# Side-chain swaps in an antibody Fv modelled against SpdB2

The starting design was an antibody Fv placed against a sequence from the Streptomyces protein SpdB2.

Target: MADLTPTPASPGVHVSKPSPYRPATASYACGCGKTRQAQGDDQARELVAAWTDHRSACSGRKESA

Starting design: VH: EVKLVESGGGLVKPGGSLKLSCAASGFPFEHYTMSWIRQTPEKRLEWVATIDPFFDLKYYPDSVKGRFTISKDNARNTLYLQMSSLRSGDTALYYCTRWDVSKGVFDVWGQGTTVTVSS VL: DVLMTQTPLSLPVSLGDQASISCRSSQSLLLGDGFDALEWYLQKPGQSPKLLIYKASNRASGVPDRFSGSGSGTDFTLKISRVEAEDLGVYYCFQGYDSPYTFGSGTKLEIK

Every structure and binding outcome here was computed, and none was measured. Residues are numbered sequentially along each chain.

The Fv sat over the target's loop from Pro18 to Arg22. Heavy-chain Trp99 lay against target Pro20 and Tyr21, light-chain Glu39 hydrogen-bonded to Tyr21, and light-chain Asp98 formed a salt bridge with Arg22. CDR-H2 covered the target's strand at Val15 and Lys17 and its helix around Arg45. Each variant was compared with its parent, the best design up to that point.

## Heavy-chain Asp52Phe

Asp52, in CDR-H2, only grazed target Lys17 and Pro20. The predicted binding outlook for Asp52Phe was positive, and this variant became the parent. The ring rested against target Lys17, Ser19 and Pro20, while heavy-chain Leu57 gained contact with target Val15 and Ser16. Phenylalanine probably filled space that the short, charged aspartate had left open.

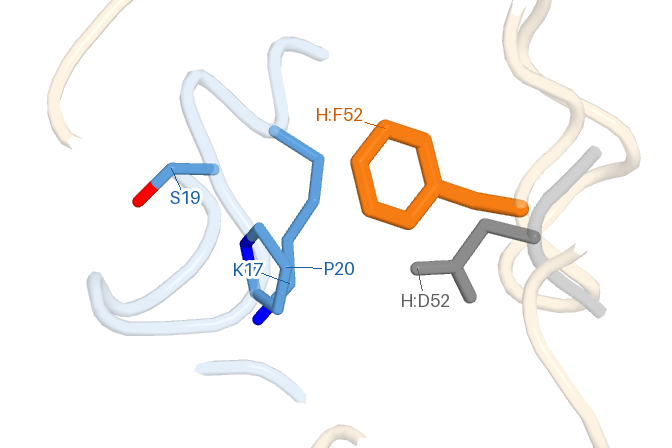
Heavy-chain Asp52Phe, with the old side chain gray, the new one orange, and target Lys17, Ser19 and Pro20 blue. Dashes in these pictures mark polar contacts in a single prediction; a bond that most other predictions lack is treated as absent in the text.

## Heavy-chain Ser102Tyr

Ser102, in CDR-H3, had no consistent contact with the target. In the model, the Ser102Tyr variant engaged the target about as strongly as the parent, which was retained. Tyrosine found no lasting partner either, suggesting that this position lay outside the interface.

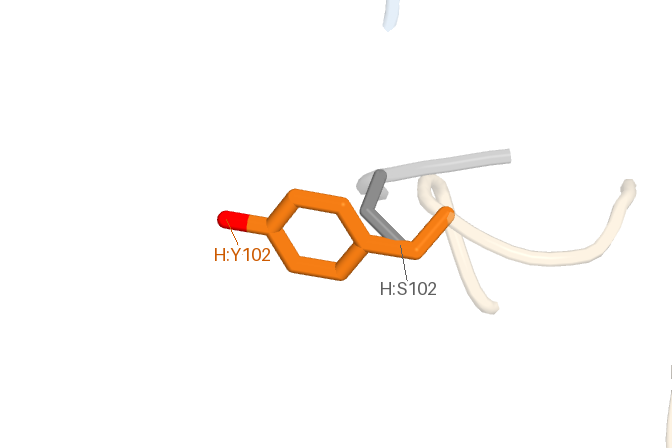
Heavy-chain Ser102Tyr, with no target residue near enough to draw.

## Heavy-chain Phe54Lys

Phe54, in CDR-H2, touched target Val15 and Ala24, along with Asp41, Ala44 and Arg45 in the helix. Phe54Lys was predicted to hinder binding and was dropped. No reliable pose emerged, but a positive charge may have been unwelcome beside target Arg45.

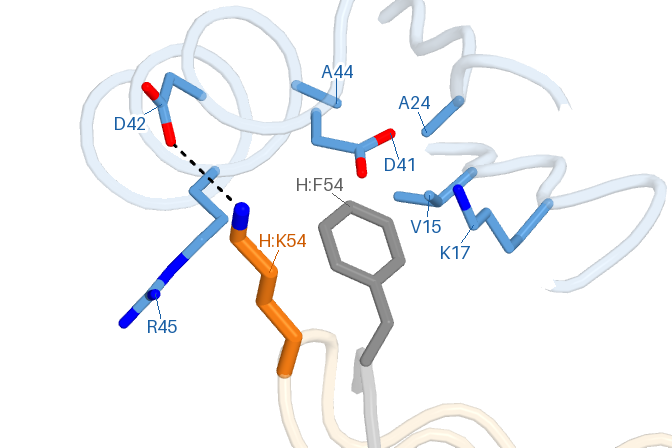
Heavy-chain Phe54Lys among target residues including Val15, Asp41 and Arg45.

## Heavy-chain Phe52Glu

The parent's Phe52 lay against target Lys17, Ser19 and Pro20. The Phe52Glu variant's affinity was estimated to be lower than the parent's, so phenylalanine stayed. The complex could not be modelled with confidence. Like the original aspartate, glutamate probably suited this surface poorly despite the nearby lysine.

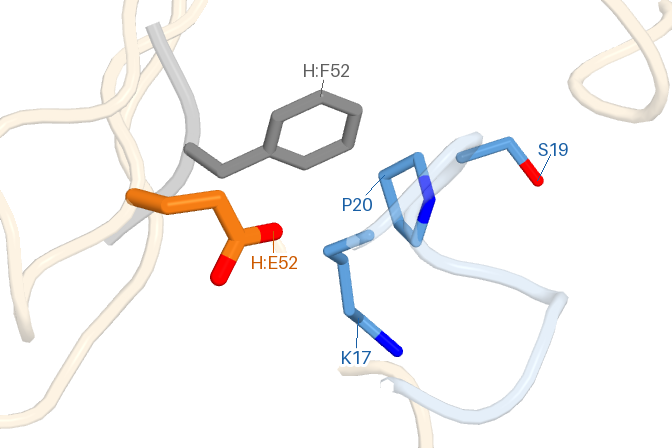
Heavy-chain Phe52Glu beside target Lys17, Ser19 and Pro20.

## Light-chain Leu31Met

Leu31, in CDR-L1, leaned on target Tyr21. The computed binding outlook for Leu31Met was roughly neutral, and the parent stood. Methionine kept that contact, and light-chain Tyr97 also reached Tyr21. One medium-sized nonpolar side chain apparently served as well as the other.

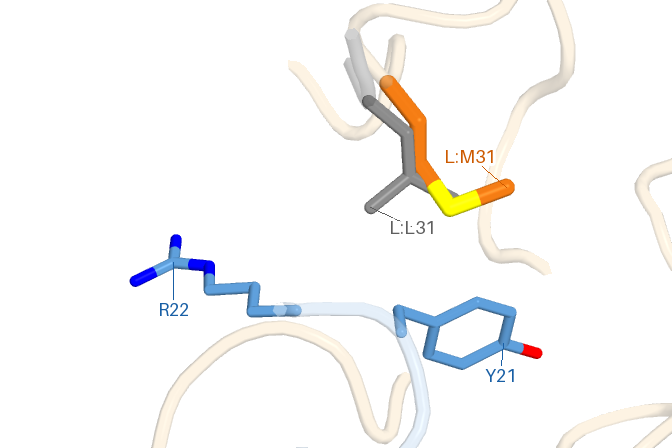
Light-chain Leu31Met beside target Tyr21 and Arg22.

## Heavy-chain Phe54Tyr

This swap added a hydroxyl to the ring that touched target Val15, Ala24, Asp41, Ala44 and Arg45. The variant was predicted to engage the target less strongly than the parent and was set aside. Its placement was uncertain, though the result, like lysine's, suggested that polar groups fitted badly here.

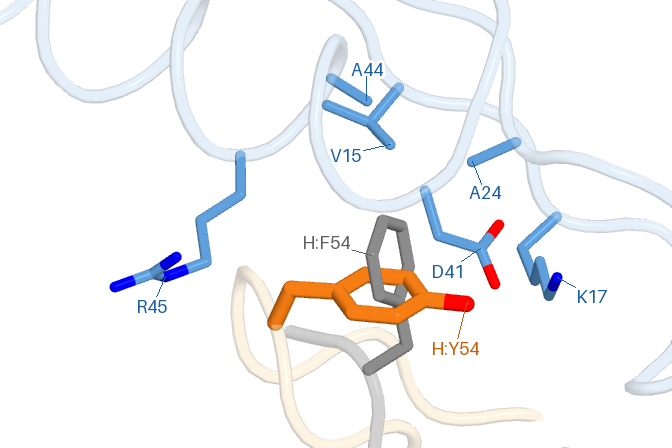
Heavy-chain Phe54Tyr among target residues including Val15, Ala44 and Arg45.

## Light-chain Tyr97His

Tyr97, in CDR-L3, made backbone hydrogen bonds to target Ser19 and Arg22 and lay against the arginine. For this binder, Tyr97His was expected to hinder binding, and it was not kept. There was no dependable pose to inspect, but the smaller ring may have covered Arg22 less well.

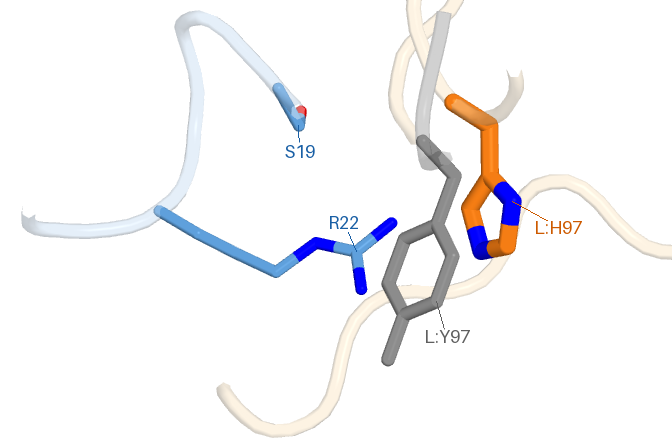
Light-chain Tyr97His beside target Ser19 and Arg22.

## Heavy-chain Phe52Ala

This swap removed the ring that met target Lys17, Ser19 and Pro20. Estimated affinity fell below the parent's, and Phe52 remained. Although the variant's pose was unresolved, the result suggested that the earlier gain had needed the ring's bulk, beyond simply removing a charge.

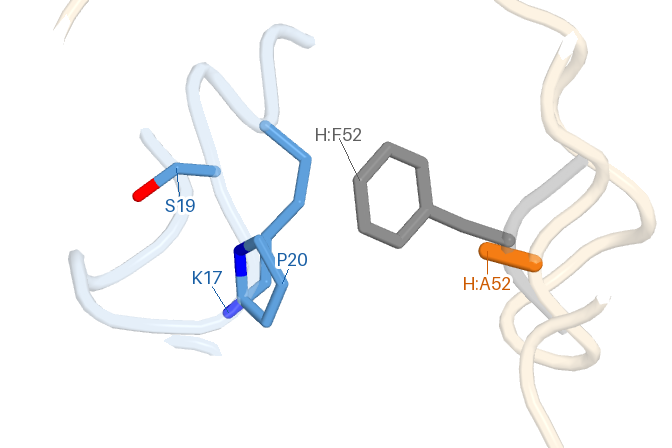
Heavy-chain Phe52Ala laid onto the parent's pose, with target Lys17, Ser19 and Pro20.

## Light-chain Tyr101His

Tyr101, in CDR-L3, hydrogen-bonded to the backbone of target Pro18. The predicted binding outlook for Tyr101His was negative, so tyrosine stayed. The model gave no trustworthy placement; histidine may have been too short to meet the loop in the same way.

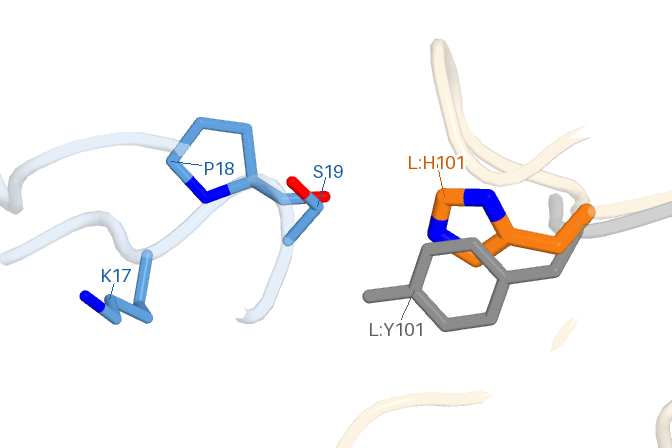
Light-chain Tyr101His laid onto the parent's pose, with target Lys17, Pro18 and Ser19.

## Heavy-chain Phe54His

Histidine replaced the phenylalanine that spanned target Val15, Ala24 and the helix. As modelled, this variant engaged the target less strongly than the parent, and it was discarded. His54 touched only target Arg45, while heavy-chain Phe55 picked up target Ala44. Greater polarity was again a plausible cause.

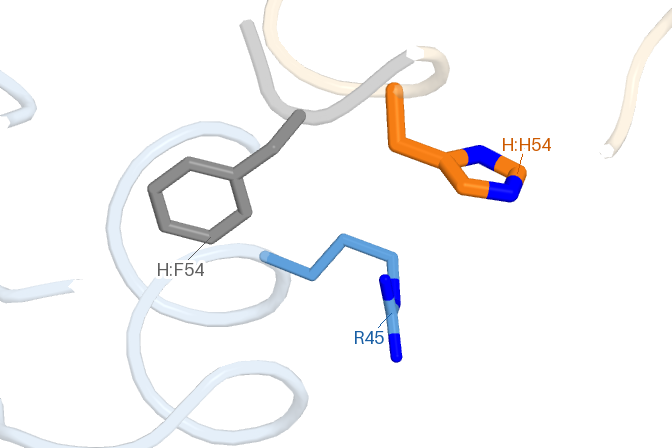
Heavy-chain Phe54His beside target Arg45, with the parent laid onto the variant's pose.

## Heavy-chain Phe54Leu

A branched aliphatic side chain replaced the same ring, which contacted target Val15, Ala24, Asp41, Ala44 and Arg45. Phe54Leu was predicted to help binding, and the variant became the parent, carrying Phe52 with it. Leu54 touched only target Arg45, and heavy-chain Leu57 lost contact with target Ser16 and Lys17, so the contacts did not explain the gain. Taken together, the swaps here suggested that nonpolar character mattered more than an aromatic ring.

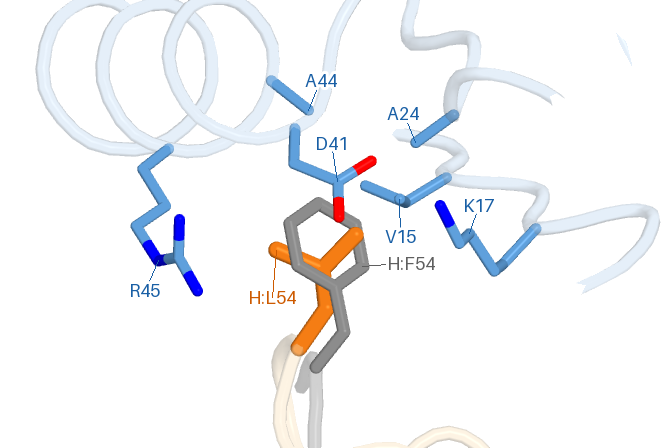
Heavy-chain Phe54Leu among target residues including Val15, Asp41 and Arg45.

## Light-chain Tyr97Glu

Tyr97 still rested on target Arg22, with backbone hydrogen bonds to it and to Ser19. The Tyr97Glu variant's affinity was estimated to be lower than the new parent's, and it was dropped. Glutamate kept only the backbone bond to Arg22. Light-chain Asp98 lost its salt bridge, and heavy-chain Phe52 lost contact with target Ser19 and Pro20. A broad ring seemed to suit the arginine better than a second acid did.

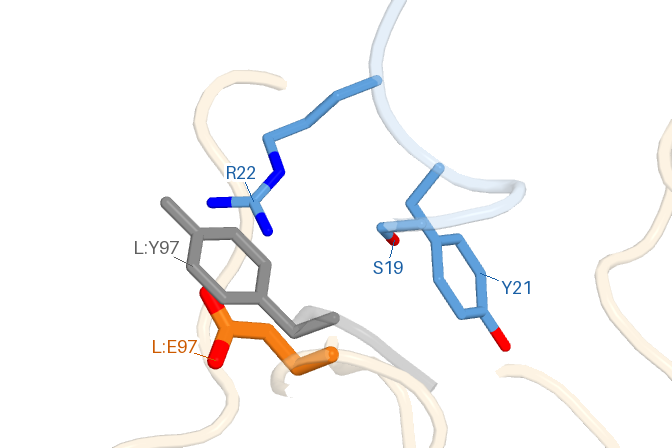
Light-chain Tyr97Glu beside target Ser19, Tyr21 and Arg22.

## Heavy-chain Leu57Gln

Leu57, in CDR-H2, sat against target Val15. The computed binding outlook for Leu57Gln was strongly negative, and leucine stayed. No convincing pose was found. A polar amide probably made a poor partner for valine, although that contact alone hardly explained so large a drop.

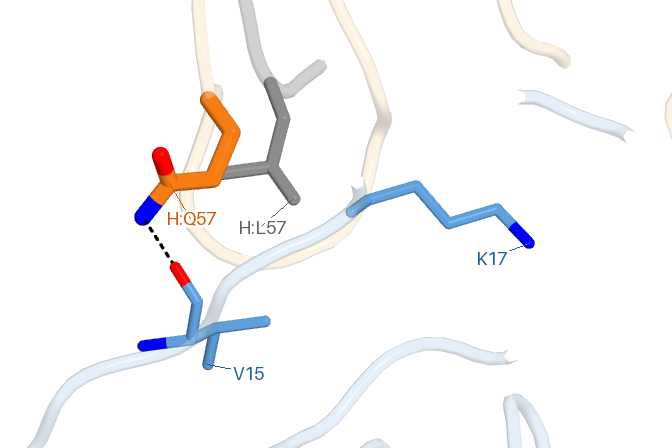
Heavy-chain Leu57Gln beside target Val15 and Lys17.

## Light-chain Tyr101Gln

In this parent, Tyr101 touched target Ser19 as well as bonding to the Pro18 backbone. The Tyr101Gln variant was modelled as engaging the target less strongly and was not retained. Glutamine preserved the hydrogen bond but lost the Ser19 contact, suggesting that tyrosine's ring also contributed.

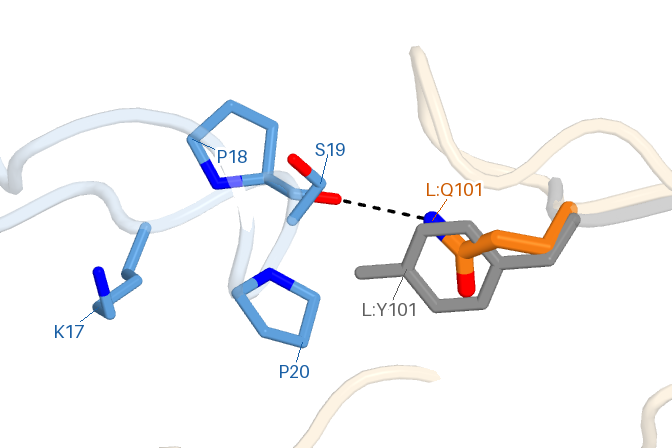
Light-chain Tyr101Gln beside target Lys17, Pro18, Ser19 and Pro20.

## Heavy-chain Tyr59Trp

Tyr59, in CDR-H2, lay along target Lys17 and hydrogen-bonded to its backbone. Tyr59Trp was expected to hinder binding, leaving the parent unchanged. Tryptophan held the bond but lost the packing, and light-chain Tyr97 lost its backbone bond to target Ser19. The larger ring may have shifted the fit along the loop.

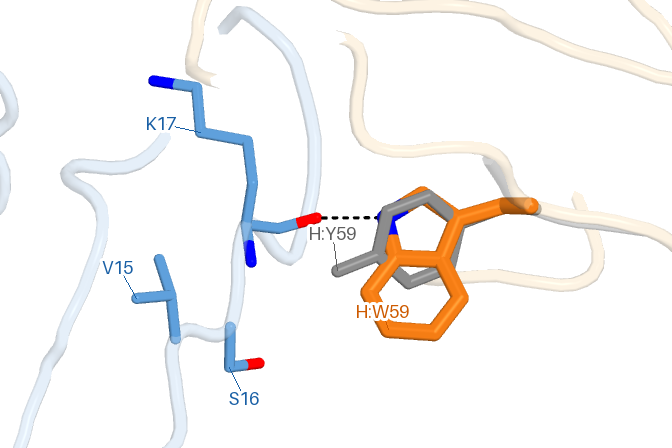
Heavy-chain Tyr59Trp beside target Val15, Ser16 and Lys17.

## Light-chain Leu31Trp

Tryptophan replaced the leucine resting on target Tyr21. This variant's affinity was estimated to be far lower than the parent's, and it was discarded. It could not be placed reliably. Since methionine had been tolerated, crowding by the bulky, rigid ring was a reasonable inference.

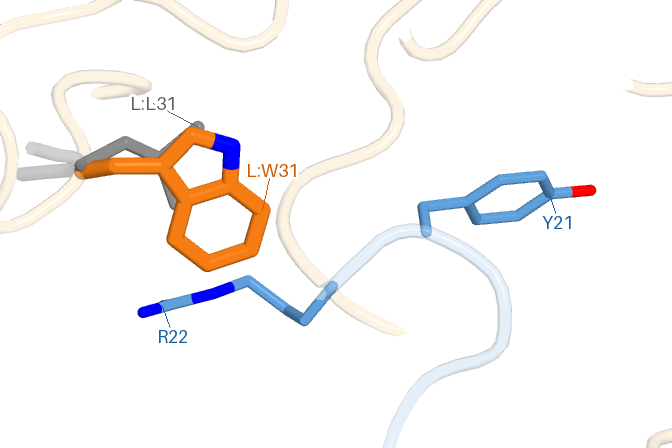
Light-chain Leu31Trp beside target Tyr21 and Arg22.

## Light-chain Gly96Leu

Gly96, in CDR-L3, offered only a backbone hydrogen bond to target Ser19. The predicted binding outlook for Gly96Leu was positive, and the swap was kept. Leucine preserved that bond and added contact with target Pro20 and Tyr21, probably filling a gap beside their rings.

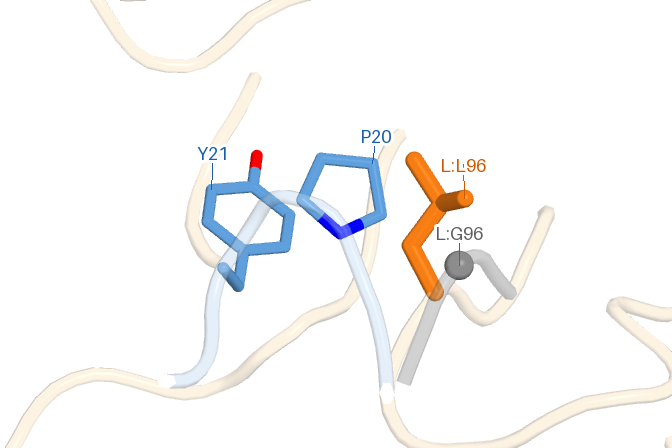
Light-chain Gly96Leu beside target Pro20 and Tyr21.

## The resulting design

The best design combined heavy-chain Asp52Phe and Phe54Leu with light-chain Gly96Leu. Its predicted binding was far better than the starting design's, and its interface was modelled with moderate confidence.

Final design: VH: EVKLVESGGGLVKPGGSLKLSCAASGFPFEHYTMSWIRQTPEKRLEWVATIFPLFDLKYYPDSVKGRFTISKDNARNTLYLQMSSLRSGDTALYYCTRWDVSKGVFDVWGQGTTVTVSS VL: DVLMTQTPLSLPVSLGDQASISCRSSQSLLLGDGFDALEWYLQKPGQSPKLLIYKASNRASGVPDRFSGSGSGTDFTLKISRVEAEDLGVYYCFQLYDSPYTFGSGTKLEIK

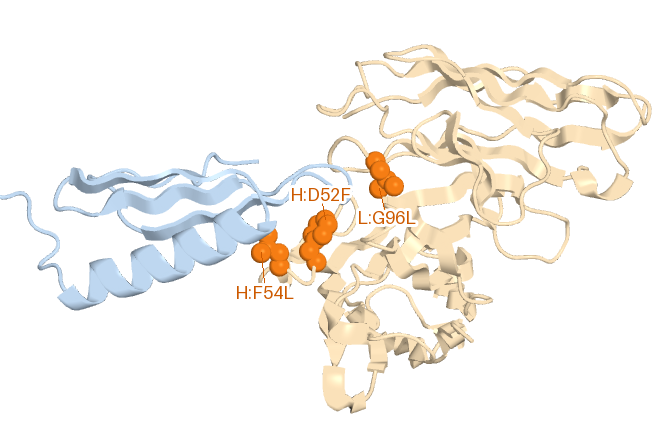
The final complex, with the target pale blue, the binder pale orange, and side chains that differ from the start as orange spheres.

## What this target wants from a binder

The predictions favored nonpolar cover over the target's Pro20 and Tyr21, supplied by heavy-chain Phe52 and Trp99 and light-chain Leu96, with a medium-sized side chain at light-chain position 31. They also favored a hydrophobic CDR-H2 face, in which heavy-chain Leu54, Phe55 and Leu57 together met target Val15 and the helix.

Tyrosine was preferred over the alternatives tried at heavy-chain position 59 and light-chain positions 97 and 101, where packing accompanied hydrogen bonding. The polar contacts from light-chain Glu39 and heavy-chain Gly104 to target Tyr21, and from light-chain Asp98 to target Arg22, were present at both start and finish, though these residues, like heavy-chain Phe55 and Trp99, were never swapped.

In the heavy chain, the predictions argued against acidic or tiny side chains at position 52 and polar ones at 54 and 57. In the light chain, they argued against tryptophan at position 31. They also disfavored giving up a well-packed ring to place an acid near the target's Lys17 or Arg22.